Target, a SipL SPOCS domain-containing protein from a viral metagenome: MNKTRKDKKDDLPVIYEPYMKSVLTTKVLLSITEVGKNIKQNLEKVIVSKTEDRCIVEGYIKPESVNILTYSAGKVHNGHIEFHITYECMVCHPVDGMLIECYCKTITKAGIHAEVVDKNKNIPIIVFIARDHHINNHMFDKVVDNSKLVVRVIGVRFELYDPNICVIGTLKNIVL

Starting binder, a 66-residue minibinder: MEAEEFVREFLEEYGEEEIRIFARYIDAAFSDERLYKLFFGKIPESHLRELQRYLKENGYFDFRKR

The site lay on a set of target strands and their adjoining loops. The strands offered nonpolar side chains, including I126, F128, I154, C166 and I168, alongside T106, T108, H113 and R157. The loops added K109, H133 and the acidic D96, D132, E159 and D162. All structures and outcomes here were computed rather than measured, so the effects are plausible predictions that remain untested.

The starting binder, which the model could not place on the target with confidence, served as the first baseline. Each candidate was made from the baseline, meaning the best design so far, and compared with it.

## Candidate 1: A28Q

A28Q, in the binder's second helix, was expected to hurt. It replaced a methyl group with a longer, polar side chain. Neither version had a reliable pose, so no contact could be blamed, and the mutation was dropped.

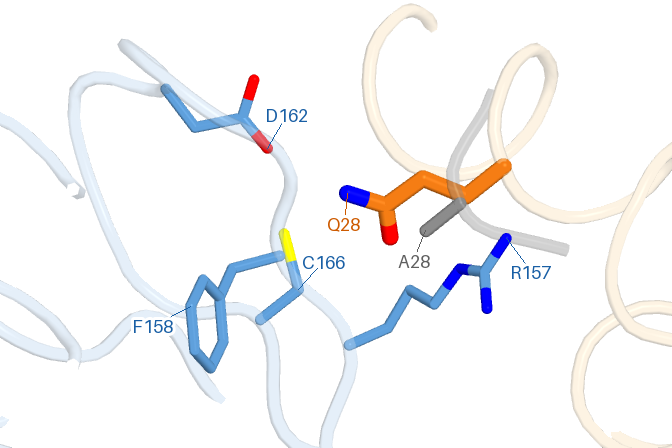
A28Q near target R157, F158, D162 and C166, with the old side chain in gray, the new one in orange and target residues in blue. In every panel, a dashed line is a polar contact in that particular model; some don't hold up in repeat predictions, and the text doesn't count them.

## Candidate 2: L35I

The model expected L35I, in the binder's third helix, to hurt. Isoleucine is as nonpolar as leucine but branches closer to the backbone, which suits a helix somewhat less. With the binder's placement uncertain before and after, that explanation was only a guess. L35 stayed.

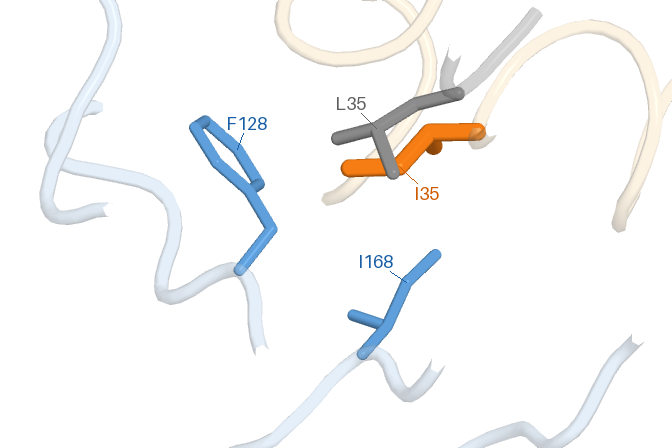
L35I with target F128 and I168, the old binder laid onto the new pose.

## Candidate 3: R34L/F39R

Together, R34L/F39R were expected to hurt. The pair removed a positive charge from one position in the binder's third helix and put one in place of an aromatic ring at another. No dependable pose emerged, and the two effects could not be separated. Both mutations were discarded.

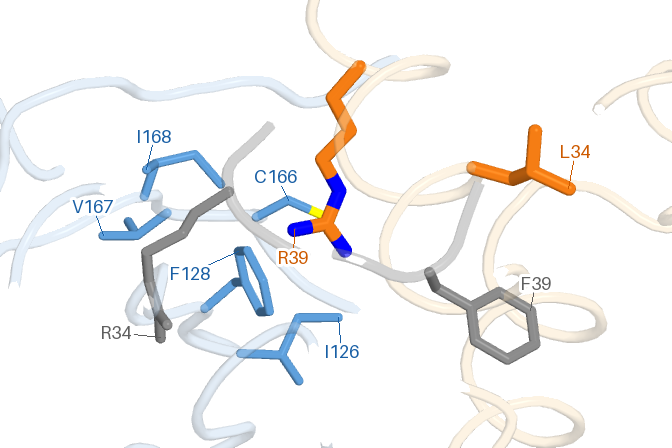
R34L/F39R with target I126, F128, C166, V167 and I168, the old binder laid onto the new pose.

## Candidate 4: K65R

For K65R, in the loop at the binder's C-terminal end, the expectation was that it would hurt. The swap kept the positive charge while exchanging an amine for a broader guanidinium group. The complex remained too uncertain to show why this mattered, and the starting binder was still the baseline.

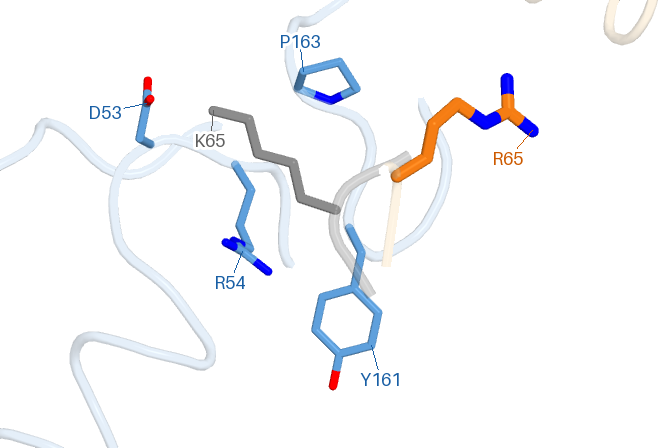
K65R near target D53, R54, Y161 and P163.

## Candidate 5: H47L

H47L, in the binder's fourth helix, was expected to help. The model now placed the binder with confidence, yet L47 itself made no consistent contact with the target, so direct contacts did not explain the gain. Leucine is more nonpolar than histidine and favors helices, and it may have steadied the binder's own fold. This candidate became the baseline.

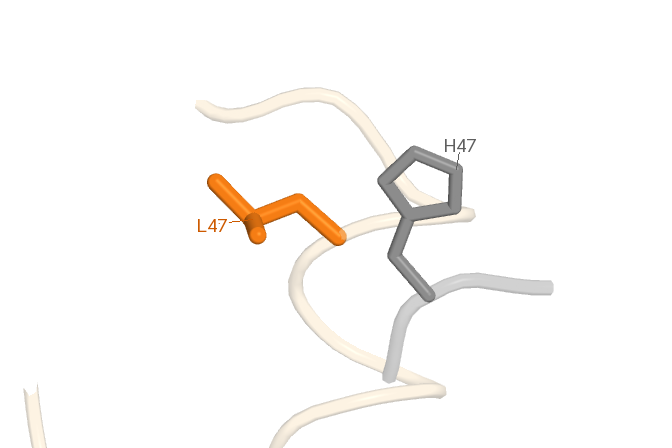
H47L, with no target residue close enough to be drawn.

## Candidate 6: E18H

Changing the binder's second helix with E18H was expected to hurt. In the baseline, E18 lay against target T106 and formed a hydrogen bond with it. With histidine there, the pose became uncertain again. A flexible carboxylate is a good partner for a threonine, and the shorter, stiffer histidine probably could not reproduce its geometry. E18 was retained.

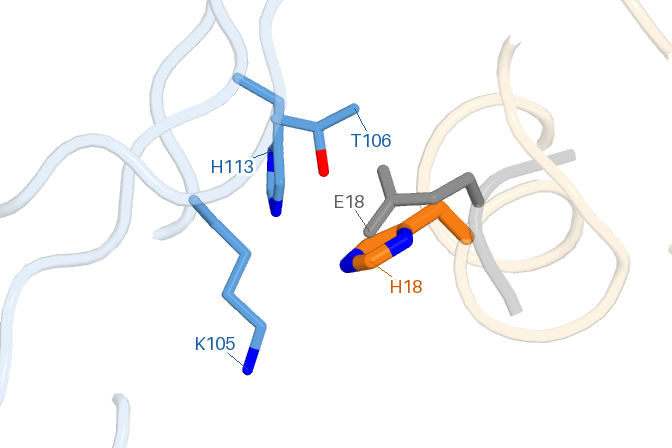
E18H with target K105, T106 and H113.

## Candidate 7: F39Y

The prediction for F39Y, in the binder's third helix, was that it would help. F39 had rested on target F128 and I168, and tyrosine kept both contacts, its ring still suited to that nonpolar surface. The added hydroxyl showed no hydrogen bond to the target.

The gains appeared elsewhere: binder Y25 met target H113, and binder K42 formed a backbone hydrogen bond with target D132. A small adjustment in how the binder sat may have accounted for the benefit. Y39 joined L47 in the baseline.

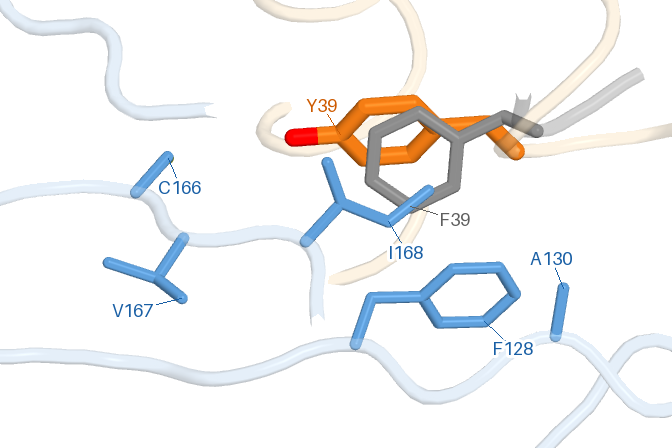
F39Y with target F128, A130, C166, V167 and I168.

## Candidate 8: R24K

R24K, in the binder's second helix, was expected to hurt badly. R24 had lain against target I126, P163 and C166 while hydrogen bonding to both the backbone and the side chain of N164. The lysine version could no longer be placed reliably.

Since the charge was unchanged, the loss suggested that arginine's shape mattered. Its flat guanidinium group can donate hydrogen bonds in several directions while lying against a surface, which lysine's compact amine does less well. The baseline kept R24.

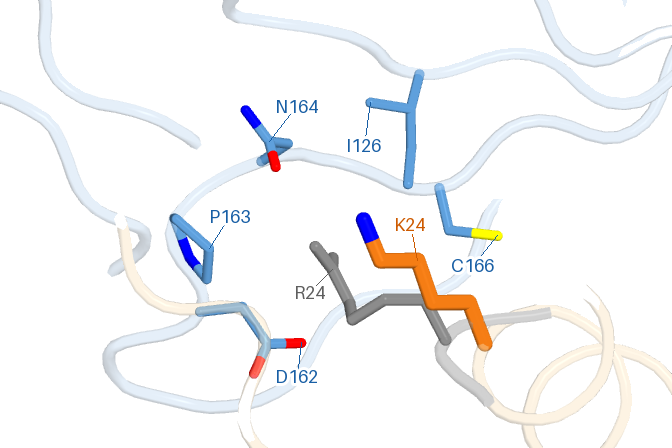
R24K with target I126, D162, P163, N164 and C166.

## Candidate 9: K37E

The charge reversal K37E, in the binder's third helix, was expected to hurt a great deal. K37 had only grazed target H133, yet the mutant lost its well-defined pose. So marginal a contact did not explain the size of the effect. The new negative charge may have been unfavorable near a site containing target D96 and D132, or it may have disturbed the binder itself. K37E was rejected.

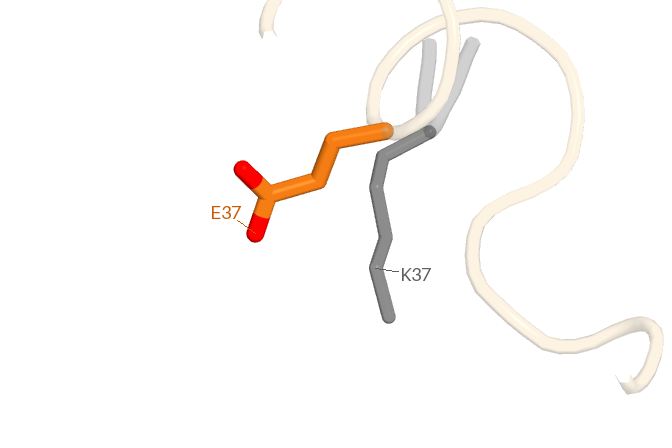
K37E, with no target residue near enough to be shown.

## Candidate 10: A28L/S31T

A28L/S31T, both in the binder's second helix, were expected to hurt severely. A28 had sat against target R157 and C166, and S31 also touched R157. After both were enlarged, the model found no convincing placement. Crowding around R157 was a reasonable inference, although this candidate could not show which mutation was responsible. Neither was carried forward.

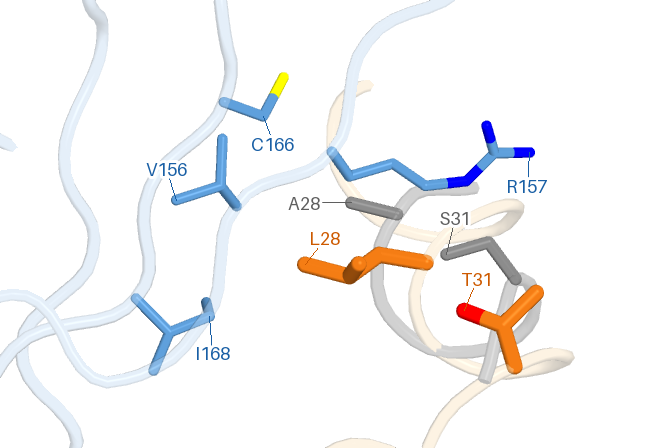
A28L/S31T with target V156, R157, C166 and I168.

## Candidate 11: A29M/I43N

The pair A29M/I43N was expected to help. In the binder's second helix, A29 had made no lasting target contact, whereas the longer, flexible methionine reached target H133. Position 43, in a binder loop, had no persistent contact as either isoleucine or asparagine.

The binder's first helix also engaged target K109, with F6 and F10 packing against it and E9 forming a salt bridge. In exchange, binder R24 lost its contact with target P163, and binder Y25 lost its packing and hydrogen bond with target H113. Methionine's reach offered one explanation for the net gain, but neither mutation was tested alone. Both entered the baseline.

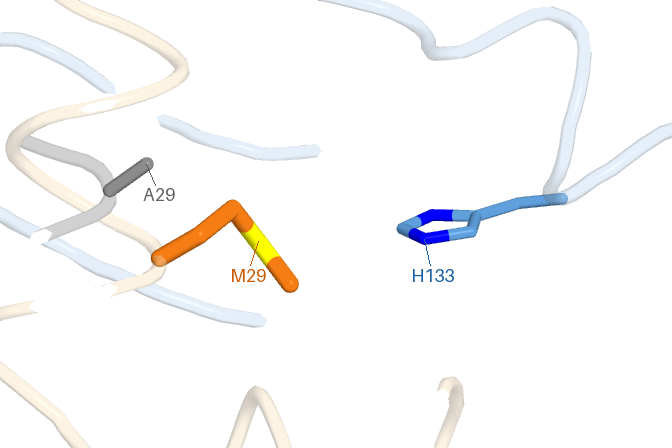
The A29M mutation with target H133.

## Candidate 12: R34L

On its own, R34L in the binder's third helix was expected to hurt substantially. R34 had formed a salt bridge with target D96, which leucine could not replace, and the pose was no longer trustworthy. The position appeared to need a long, positive side chain to meet that aspartate. This was consistent with candidate 3, though that result had involved a second mutation and an uncertain pose. R34 remained.

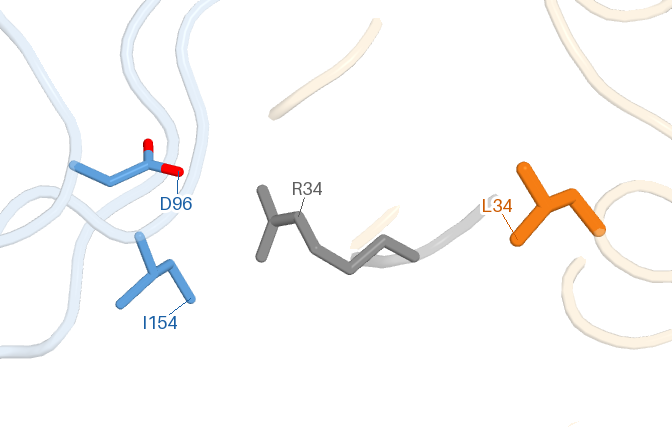
R34L with target D96 and I154, the variant laid onto the earlier design's pose.

## Candidate 13: F10I

In the binder's first helix, F10I was expected to help. F10 had touched target T108 and K109, while the smaller isoleucine touched only T108, and the pose shifted. Binder F6 gained packing against target T108 and A110. Binder Y14 moved to target T106, giving up T108 and a hydrogen bond to the K109 backbone, and the salt bridge from binder E17 to target K105 disappeared.

Removing the bulky ring may have let the helix settle more comfortably along this stretch of the target, outweighing the lost polar contacts. I10 was adopted into the baseline.

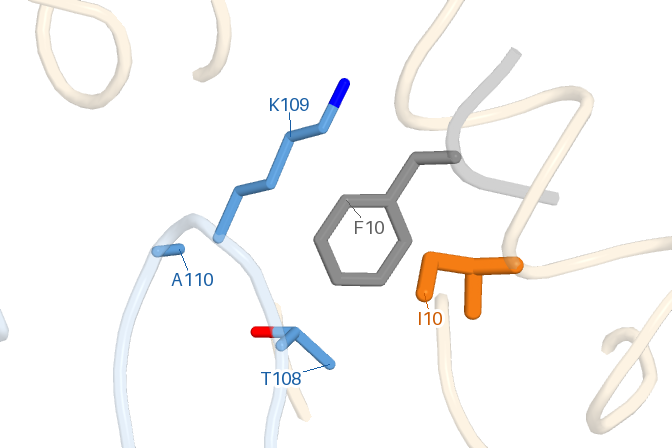
F10I with target T108, K109 and A110.

## Candidate 14: A28L

A28L, this time alone in the binder's second helix, was expected to hurt markedly. A28 had fitted against target R157 and I168. Leucine kept these contacts and spread onto G155, V156, C166 and V167, but the pose moved. Binder F6 lost its hold on target T108, K109 and A110. Binder E13 gained a backbone hydrogen bond to target K109, binder Y14 packed against that lysine, and binder E18 met target T108.

The larger side chain seemed to act as a wedge, touching more of the target locally while displacing the first helix. A need for a small residue here also fitted the results for A28Q and A28L/S31T. Alanine was kept.

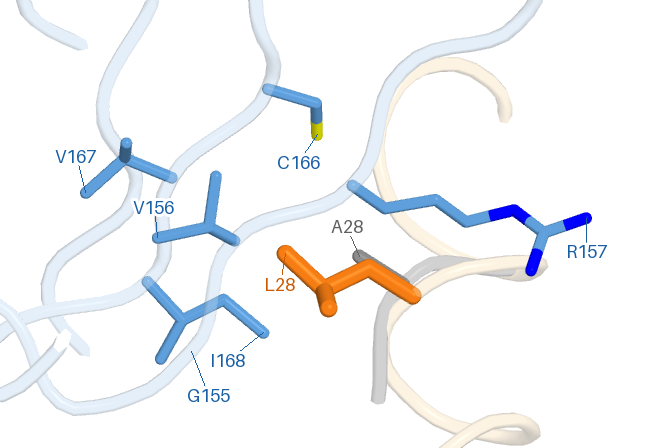
A28L with target G155, V156, R157, C166, V167 and I168.

## Candidate 15: S46N

The model expected S46N, in the loop before the binder's fourth helix, to hurt considerably. S46 had just brushed target D132, and asparagine made no stable target contact. Farther away, target K109 lost both its packing with binder F6 and its salt bridge with binder E9. The faint local contact did not account for this, though an altered loop shape might have changed how the binder sat. The mutation was set aside.

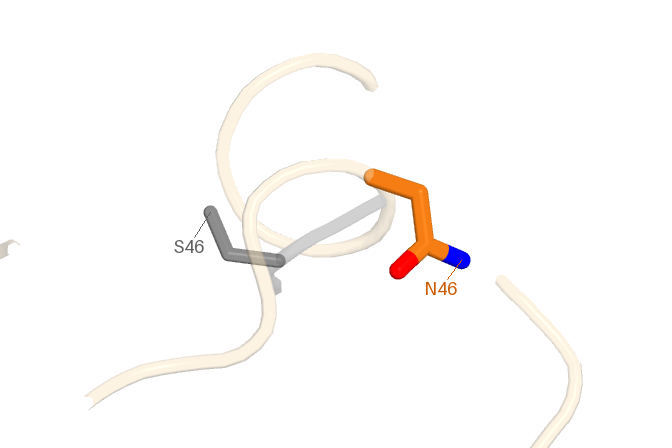
S46N, with the old binder laid onto the new pose and no target residue close enough to be drawn.

## The final design and the target's preferences

The best design was candidate 13, carrying F10I/A29M/F39Y/I43N/H47L. It was predicted to be far better than the starting binder, with a confidently modelled interface.

Final binder: MEAEEFVREILEEYGEEEIRIFARYIDAMFSDERLYKLYFGKNPESLLRELQRYLKENGYFDFRKR

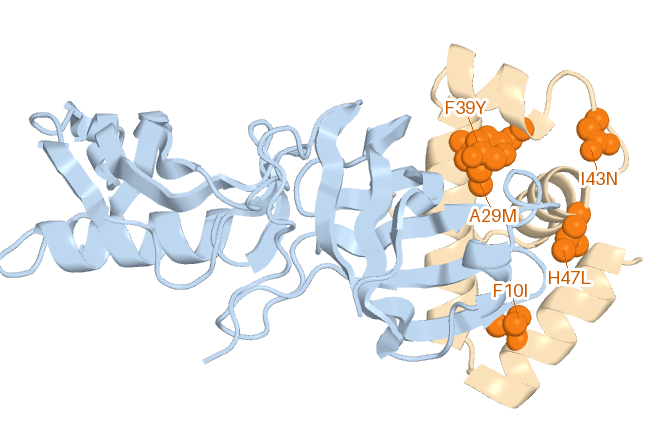
The whole final complex, with the target in pale blue, the binder in pale orange and the side chains that differ from the start as orange spheres.

The predictions favored a nonpolar and aromatic center over the target's strands. In the final model, binder Y25 lay across target H113, I126, V127, F128, C166 and I168 and hydrogen bonded to the V127 backbone. Binder F22, M29 and L48 covered target F128, while binder M29, L35 and Y39 met target I168. Tyrosine was preferred to phenylalanine at binder position 39, where it also reached target A130 and H133. Several of these positions were never varied, so their importance was inferred from contacts alone.

Beside this center, the target's T106 to A110 stretch was covered by binder F6, I10, Y14 and L47. Isoleucine was favored over phenylalanine at position 10, and leucine over histidine at position 47.

Around the edge, the predictions favored matched polar partners: binder R24 for target D162 and N164, binder R34 for target D96, and binder E18 for target T106. Salt bridges also joined binder E9 to target K109, binder D27 to target R157, and binder R64 to target E159 and D162, although R64 lay close to the like-charged R157.

The changes to avoid in the binder, according to the predictions, were enlarging A28, replacing the arginine at 24 with lysine or at 34 with leucine, and putting histidine at 18. K37E and S46N were also strongly disfavored, even though the original residues scarcely touched the target.